# Side-chain swaps in a minibinder against a carrier domain-containing protein

A binder at this site has to cover exposed hydrocarbon that lies beside acidic side chains and loop backbone. Burying the first is favorable, but stripping water from the other two is costly unless they find new partners. The target is a carrier domain-containing protein from Pseudomonadota, possibly a single domain of it, and the binder is an 87-residue helical minibinder.

Target sequence: MNENTVGTHTIDEIILIISEVLQLSDRVRQRMTAETQLLGAVPEFDSMAVVSVITALEEHYGFVIDDDEVEASTFETVGSLVDFVNGKLL

Starting binder: SDDFMARFLREAERRLAEMERRAADPDGDPEELADEIFRLLLRFWREVRRNRRRLTPEQRRFVREYYQRFGRILVALIRRARRRAAA

In silico complex, binder last:
Amino acid sequence: MNENTVGTHTIDEIILIISEVLQLSDRVRQRMTAETQLLGAVPEFDSMAVVSVITALEEHYGFVIDDDEVEASTFETVGSLVDFVNGKLL
Amino acid sequence: SDDFMARFLREAERRLAEMERRAADPDGDPEELADEIFRLLLRFWREVRRNRRRLTPEQRRFVREYYQRFGRILVALIRRARRRAAA
């Protein structure tokens, strides 16, 4: 059984994706948690960040995200984004 | 296809200008407007993505400016909505 394949790996993978999109340092990346606020909290996480993250998630996980599957609150924290991705992975 | 993208981008500019005016209105509902703007962002992005290799340099410049303007009002609205929810 691939324990942690979806859960633990998903949050680490999403933090990496966010870090690459925002060009964050390793120090900032390693401090990120599920409670880290994104959209509306940091100026770097803007509309370009939202669409870039969506693109990266689709490419990394191989799914398609429809317009009505996400809303602004989906990108509120790292945790809310992880919850969304876990739902897409079933 | 070329006519479609030119028309689409002109409409997107018109809608963005409208959203900027509505975002400046203090009587508006920032949460509802942020949700509406978020859906428009995603629709805009998908059309641009579908046609990305056919965009002219001028259209690519417009797309870049669109994201910058859009991001400013979206973040401002999200912050206003959070302040209202926290009060």

All structures and effects on binding here are computational judgments from a structure prediction model, not measurements.

In the starting complex, binder helix 2 lays F38, L41, L42 and W45 against a largely nonpolar patch that includes target V50, V51, I54 and F75, while binder R46 meets the acidic edge. Helix 3 runs past target S47 and M48 to the target loop at L39 and G40. Each mutant is compared with its parent, the best design up to that point, and every swap is in the binder.

## L42H and R79M

Predicted affinity falls with L42H and R79M. In the parent, L42 on helix 2 rests against target I54 and D67, and R79 on helix 3 hydrogen-bonds to the backbone of target G40. Histidine brings polarity next to I54, and methionine has no side-chain donor. The mutant cannot be placed reliably, and either swap could be responsible.

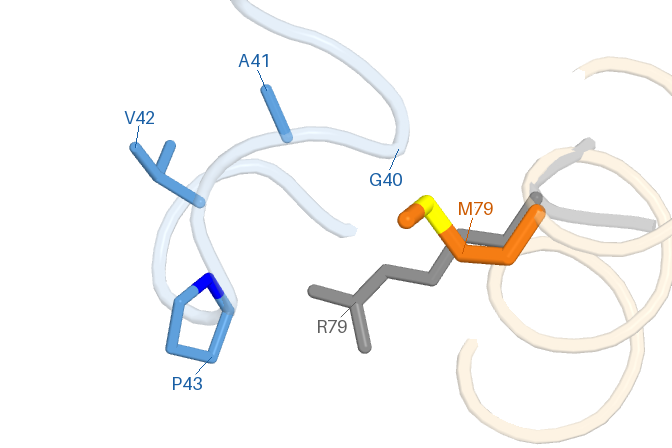
R79M near target G40, A41, V42 and P43, with the mutant laid onto the parent's pose; close-ups show the old side chain in gray, the new in orange and target residues in blue. Dashes in these pictures mark polar contacts in a single prediction; the discussion ignores those that don't recur across predictions.

## R46N

The R46N mutant ranks lower. Binder R46, on helix 2, forms salt bridges with target E58 and D67 and a hydrogen bond to the backbone of target I65. Neutral, shorter asparagine probably cannot serve this acidic edge as well, although the predicted complex is too uncertain to show what remains.

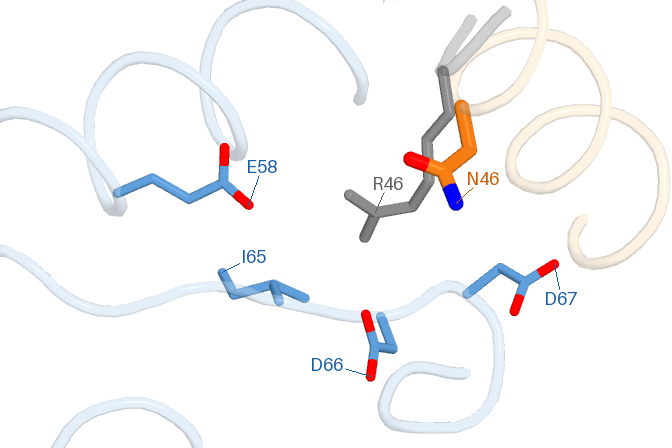
R46N with target E58, I65, D66 and D67.

## L42N and R79E

Together, L42N and R79E rank worse. Asparagine puts an amide where leucine covered target I54, and glutamate cannot donate a hydrogen bond to the backbone of target G40. It also adds negative charge against an acidic protein. No dependable pose emerges, and the two effects cannot be separated.

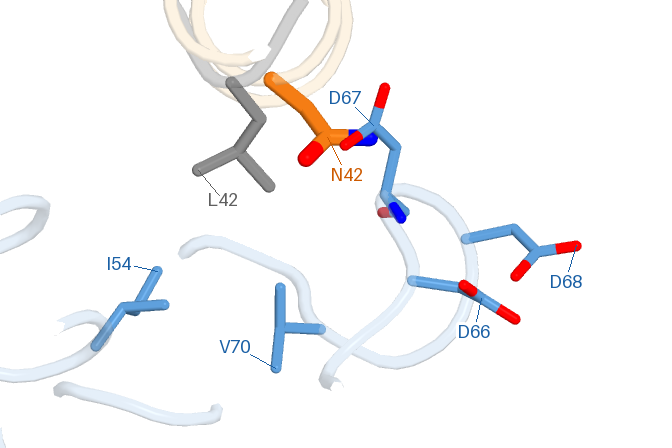
L42N near target I54, D66, D67, D68 and V70, with the mutant superposed on the parent's pose.

## W45F and Y67H

Combining W45F with Y67H lowers predicted affinity. Binder W45, on helix 2, covers target V51, I54 and T55. Binder Y67, on helix 3, lies against target M48 and shares a backbone hydrogen bond with target S47. Both replacements are smaller and may leave nonpolar surface uncovered, but the binding mode is unresolved.

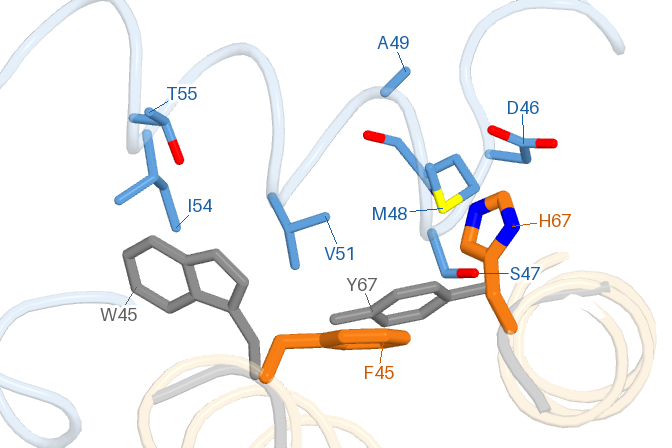
Y67H and W45F near target S47, M48, V51, I54 and T55, overlaid on the parent's pose.

## R49Y

R49Y ranks below the parent. Binder R49, on helix 2, only grazes target E58, and the mutant has no well-defined placement, so the contacts say little. A positive charge may simply suit this acidic border better than a bulky neutral ring.

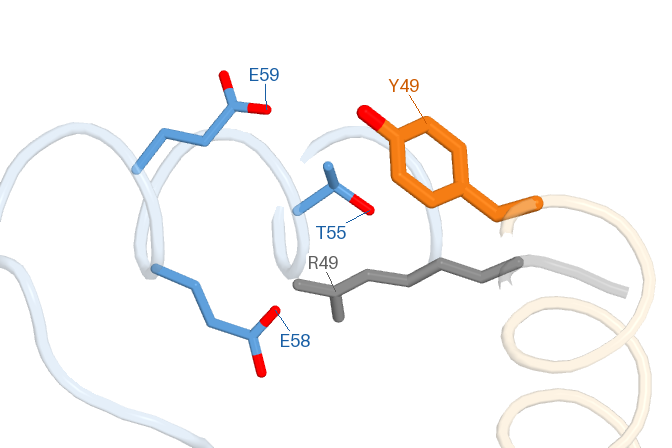
R49Y with target T55, E58 and E59.

## L42V and R79Q

Predicted affinity rises with L42V and R79Q, and this mutant becomes the parent. Binder V42 still meets target I54 and D67, and the amide of binder Q79 keeps the hydrogen bond to the backbone of target G40. Unlike the earlier pairs at these positions, this one preserves both a nonpolar group at 42 and a donor at 79. The gain itself is unexplained, since no new contact appears and binder R46 loses its salt bridge to target D67.

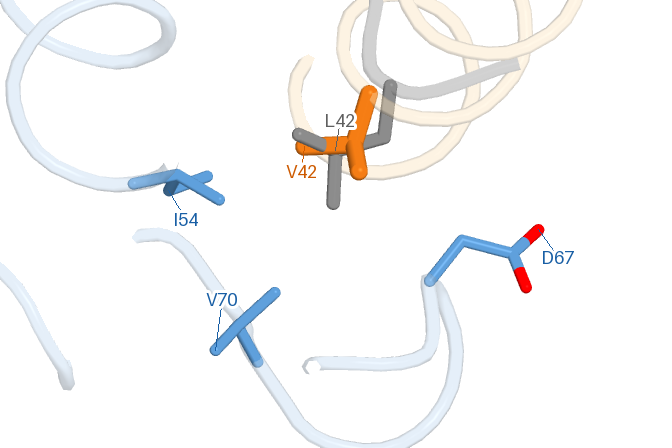
L42V with target I54, D67 and V70.

## V42A

With V42A, the design ranks far lower. Valine reaches target I54 and D67, whereas the alanine mutant has no trustworthy pose. A lone methyl group is probably too small, which suggests that position 42 needs some nonpolar bulk.

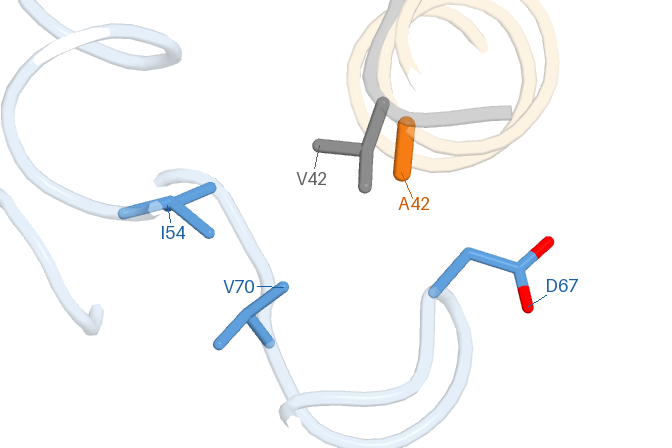
V42A near target I54, D67 and V70, with the mutant laid onto the parent's pose.

## L74F

L74F makes predicted affinity fall steeply. Binder L74, on helix 3, sits against target L39, and with phenylalanine the model no longer settles on a complex. Both residues are hydrophobic, so the likely problem is the size and shape of the rigid ring.

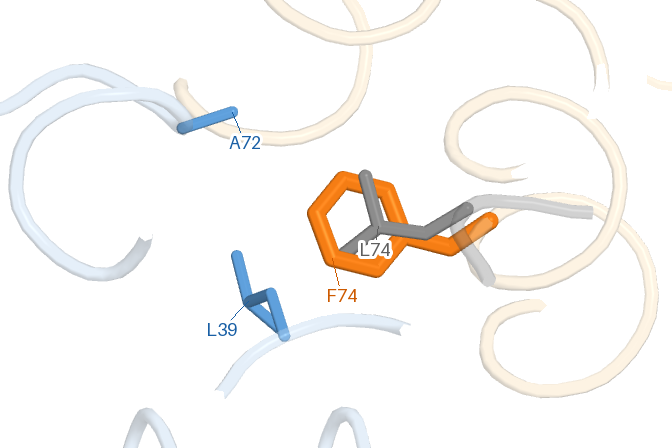
L74F with target L39 and A72.

## F38Y and L74V

The pair F38Y and L74V ranks much worse. Binder F38 nestles among target L39, V50, V70, E71, A72 and F75. Tyrosine would push a hydroxyl into this mostly nonpolar pocket, while valine shortens the reach of binder position 74 toward target L39. Either could explain the loss, and the pose is uncertain.

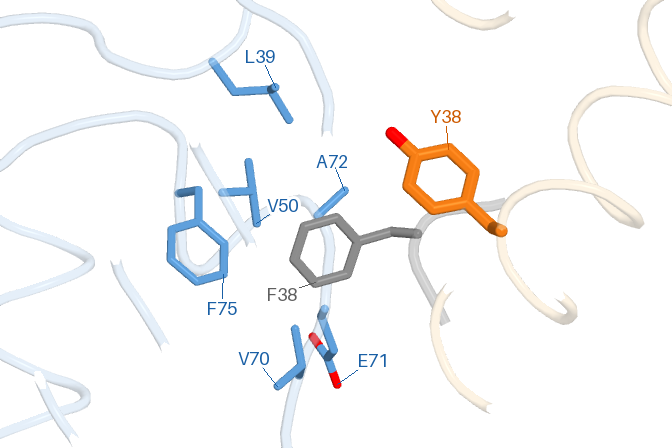
F38Y with target L39, V50, V70, E71, A72 and F75.

## F38M

F38M ranks far higher and is carried forward. Methionine keeps the contacts with target V50, V70, E71, A72 and F75 but gives up L39. Elsewhere, binder Y67 gains packing on target S47, binder L41 leaves target V51, and binder R46 loses its salt bridge to target E58. These changes do not account for so large a gain. A flexible, nonpolar chain may fit the pocket more easily than an aromatic ring.

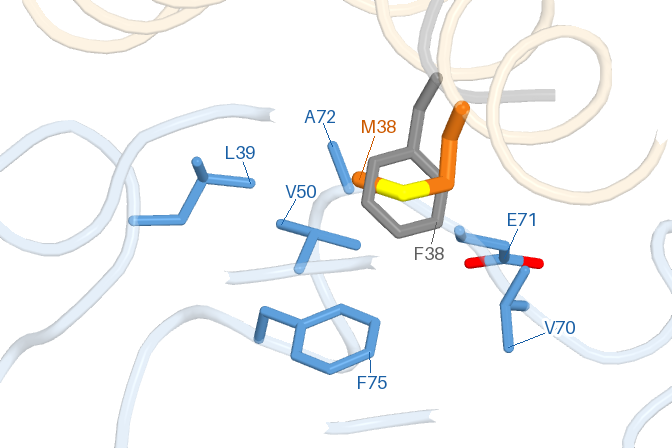
F38M with target L39, V50, V70, E71, A72 and F75.

## L41A and G71Q

Predicted affinity drops sharply with L41A and G71Q. On helix 2, alanine largely gives up the contact that leucine made with target S47. On helix 3, glutamine reaches target D46 and hydrogen-bonds to S47, which glycine scarcely touched. Despite some added packing elsewhere, binder M38 leaves target F75, W45 loses a hydrogen bond to target T55, and R49 loses a salt bridge to target E58. The new local bonds may come at the cost of shifting helix 2.

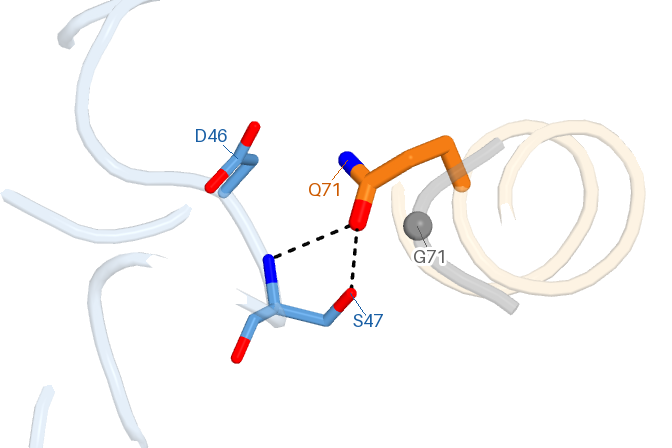
G71Q with target D46 and S47.

## R43M and L74M

The mutant carrying R43M and L74M ranks much lower. Binder M43, on helix 2, still touches target D67 but cannot form arginine's salt bridge, while binder M74 stays against target L39. Binder W45 also loses target M48 and T55. Better packing by binder L41 and a restored bridge from binder R46 to target E58 do not compensate. The missing charge is a plausible cause, but neither swap is tested alone.

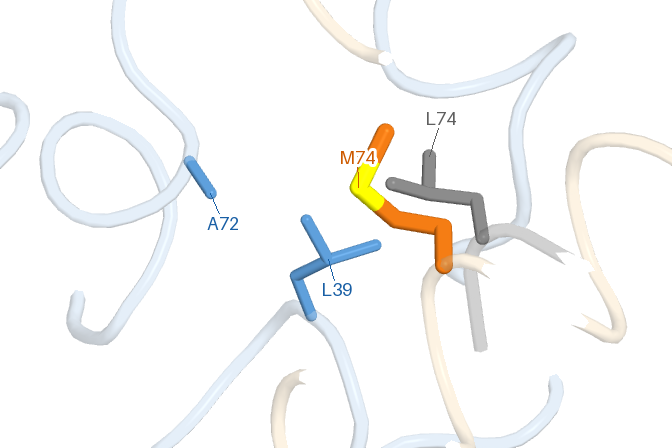
L74M with target L39 and A72.

## A12V and Q68V

A12V with Q68V ranks worse. Neither position, on helices 1 and 3 respectively, has a steady target contact before or after. Binder L41 and W45 gain some packing, but W45 loses target M48 and T55, and binder M38 loses target A72. The effect appears indirect, perhaps because β-branched valine is a poorer helix former than the residues it replaces.

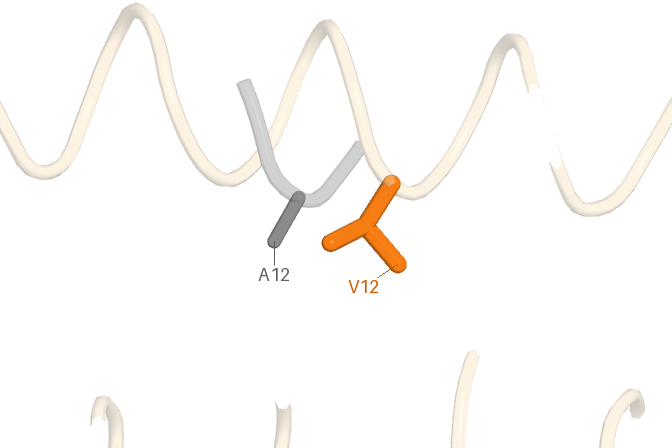
A12V, with no target residue close enough to be drawn.

## D35N and V75I

Swapping in D35N and V75I raises predicted affinity, giving a new parent. Binder D35, on helix 2, holds a negative charge close to target E71. Asparagine removes that charge while keeping the contact and a hydrogen bond to the backbone of target A72. On helix 3, the longer I75 reaches target L39 and G40, where valine made no steady contact. Binder M38 loses target V70. Relieved repulsion and added packing could both contribute.

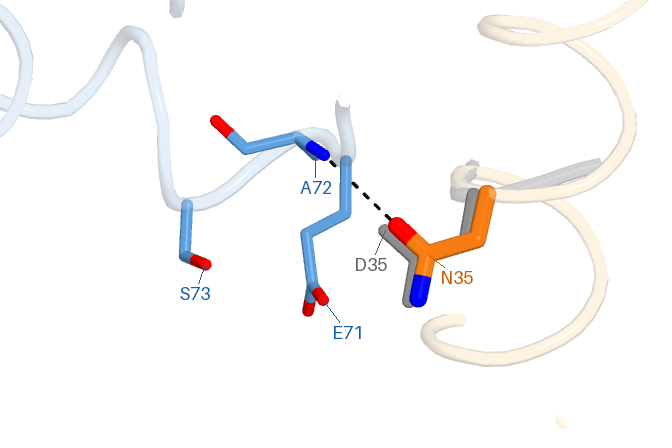
D35N with target E71, A72 and S73.

## R50A and Q68P

With R50A and Q68P, predicted affinity falls a long way. Binder position 50, on helix 2, has no steady target contact in either form, and binder P68 only brushes target S47. The adjacent binder Y67 loses its packing on S47, while M38 regains target V70. Proline lacks a backbone NH and may distort helix 3, though the lost positive charge could also matter.

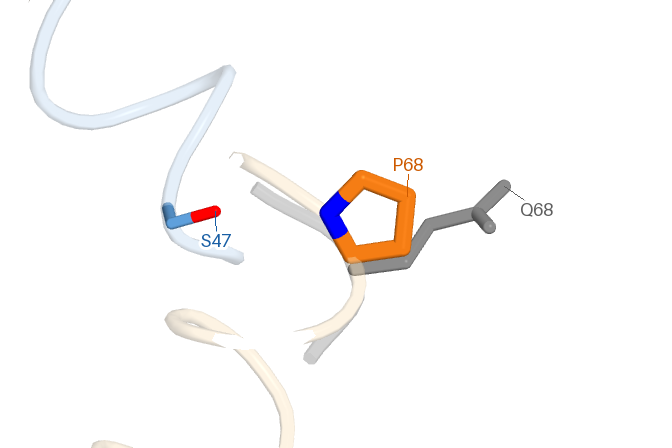
Q68P with target S47.

## W45F and R72E

W45F paired with R72E ranks far worse. Binder W45 covers target M48 and V51 and hydrogen-bonds to target T55, whereas phenylalanine, with no indole NH, keeps only V51. Binder R49 loses its bridge to target E58, and binder Y67 leaves target V51. Position 72, on helix 3, has no steady target contact, but its charge reversal may be unfavorable near an acidic protein. Both mutants containing W45F rank lower, implicating that swap without isolating it.

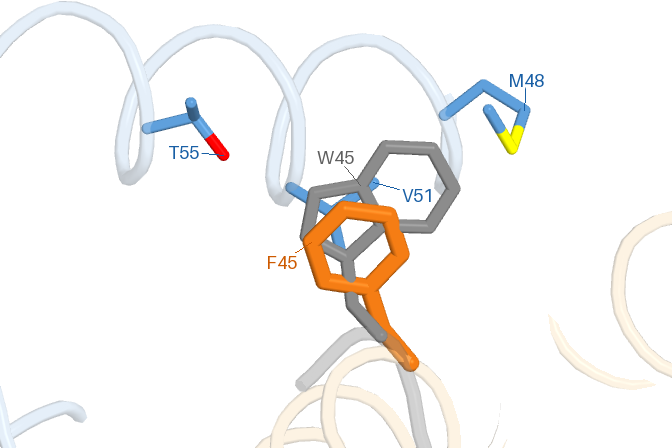
W45F with target M48, V51 and T55.

## I78V

I78V leaves predicted affinity essentially unchanged, and the parent is retained. Binder I78, on helix 3, touches target L39 and A72, and valine keeps only L39. The contact with A72 therefore seems to contribute little.

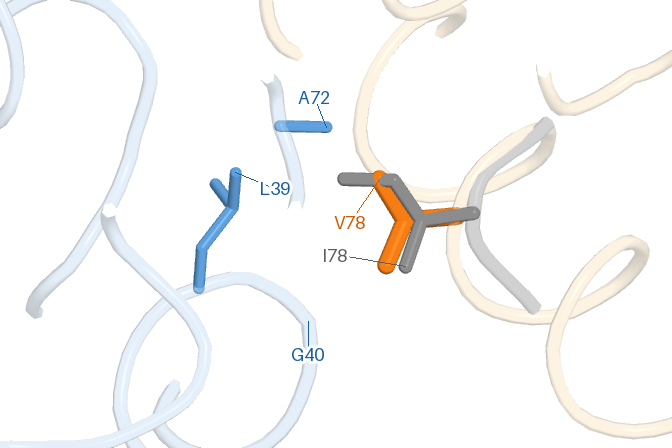
I78V with target L39, G40 and A72.

## What the predictions favor at this site

The best design carries D35N, F38M, L42V, V75I and R79Q. It ranks far higher than the start, and its interface is predicted with confidence.

Final binder: SDDFMARFLREAERRLAEMERRAADPDGDPEELANEIMRLLVRFWREVRRNRRRLTPEQRRFVREYYQRFGRILIALIQRARRRAAA

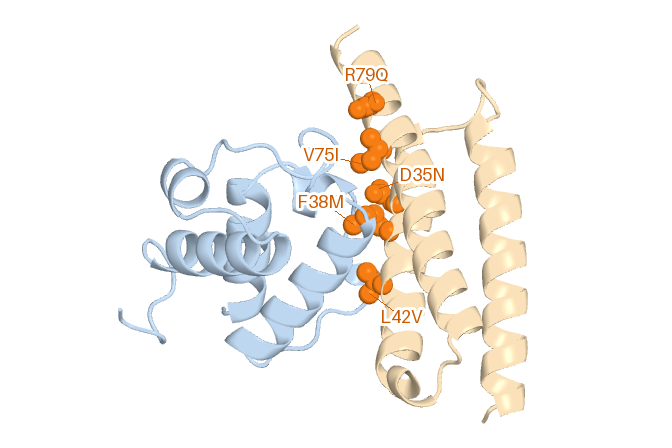
The final complex, with the target in pale blue, the binder in pale orange and side chains that differ from the start as orange spheres.

The predictions favor a closely fitted nonpolar center. The clearest single gain is methionine at binder position 38, against target V50, A72 and F75. Binder position 42 favors a mid-sized aliphatic residue such as valine, and position 74 favors leucine over phenylalanine beside target L39. Paired swaps also support tryptophan at binder position 45, which covers target M48 and V51 and bonds to T55, along with leucine at 41, tyrosine at 67 and isoleucine at 75. Position 78 accepts isoleucine or valine.

At the rim, the predictions favor arginine at binder positions 46 and 49, facing the backbone of target I65 and the carboxylate of E58, and probably at 43, facing target D67. Neutral amides appear to suit binder position 35, beside target E71, and position 79, at the backbone of target G40.

The changes to avoid are alanine at binder position 42, a ring at 74, and trading arginine 46 or 49 for asparagine or tyrosine, respectively. Less certainly, the predictions also disfavor polar groups in the nonpolar center, added negative charge and poor helix formers, even at positions that hardly touch the target.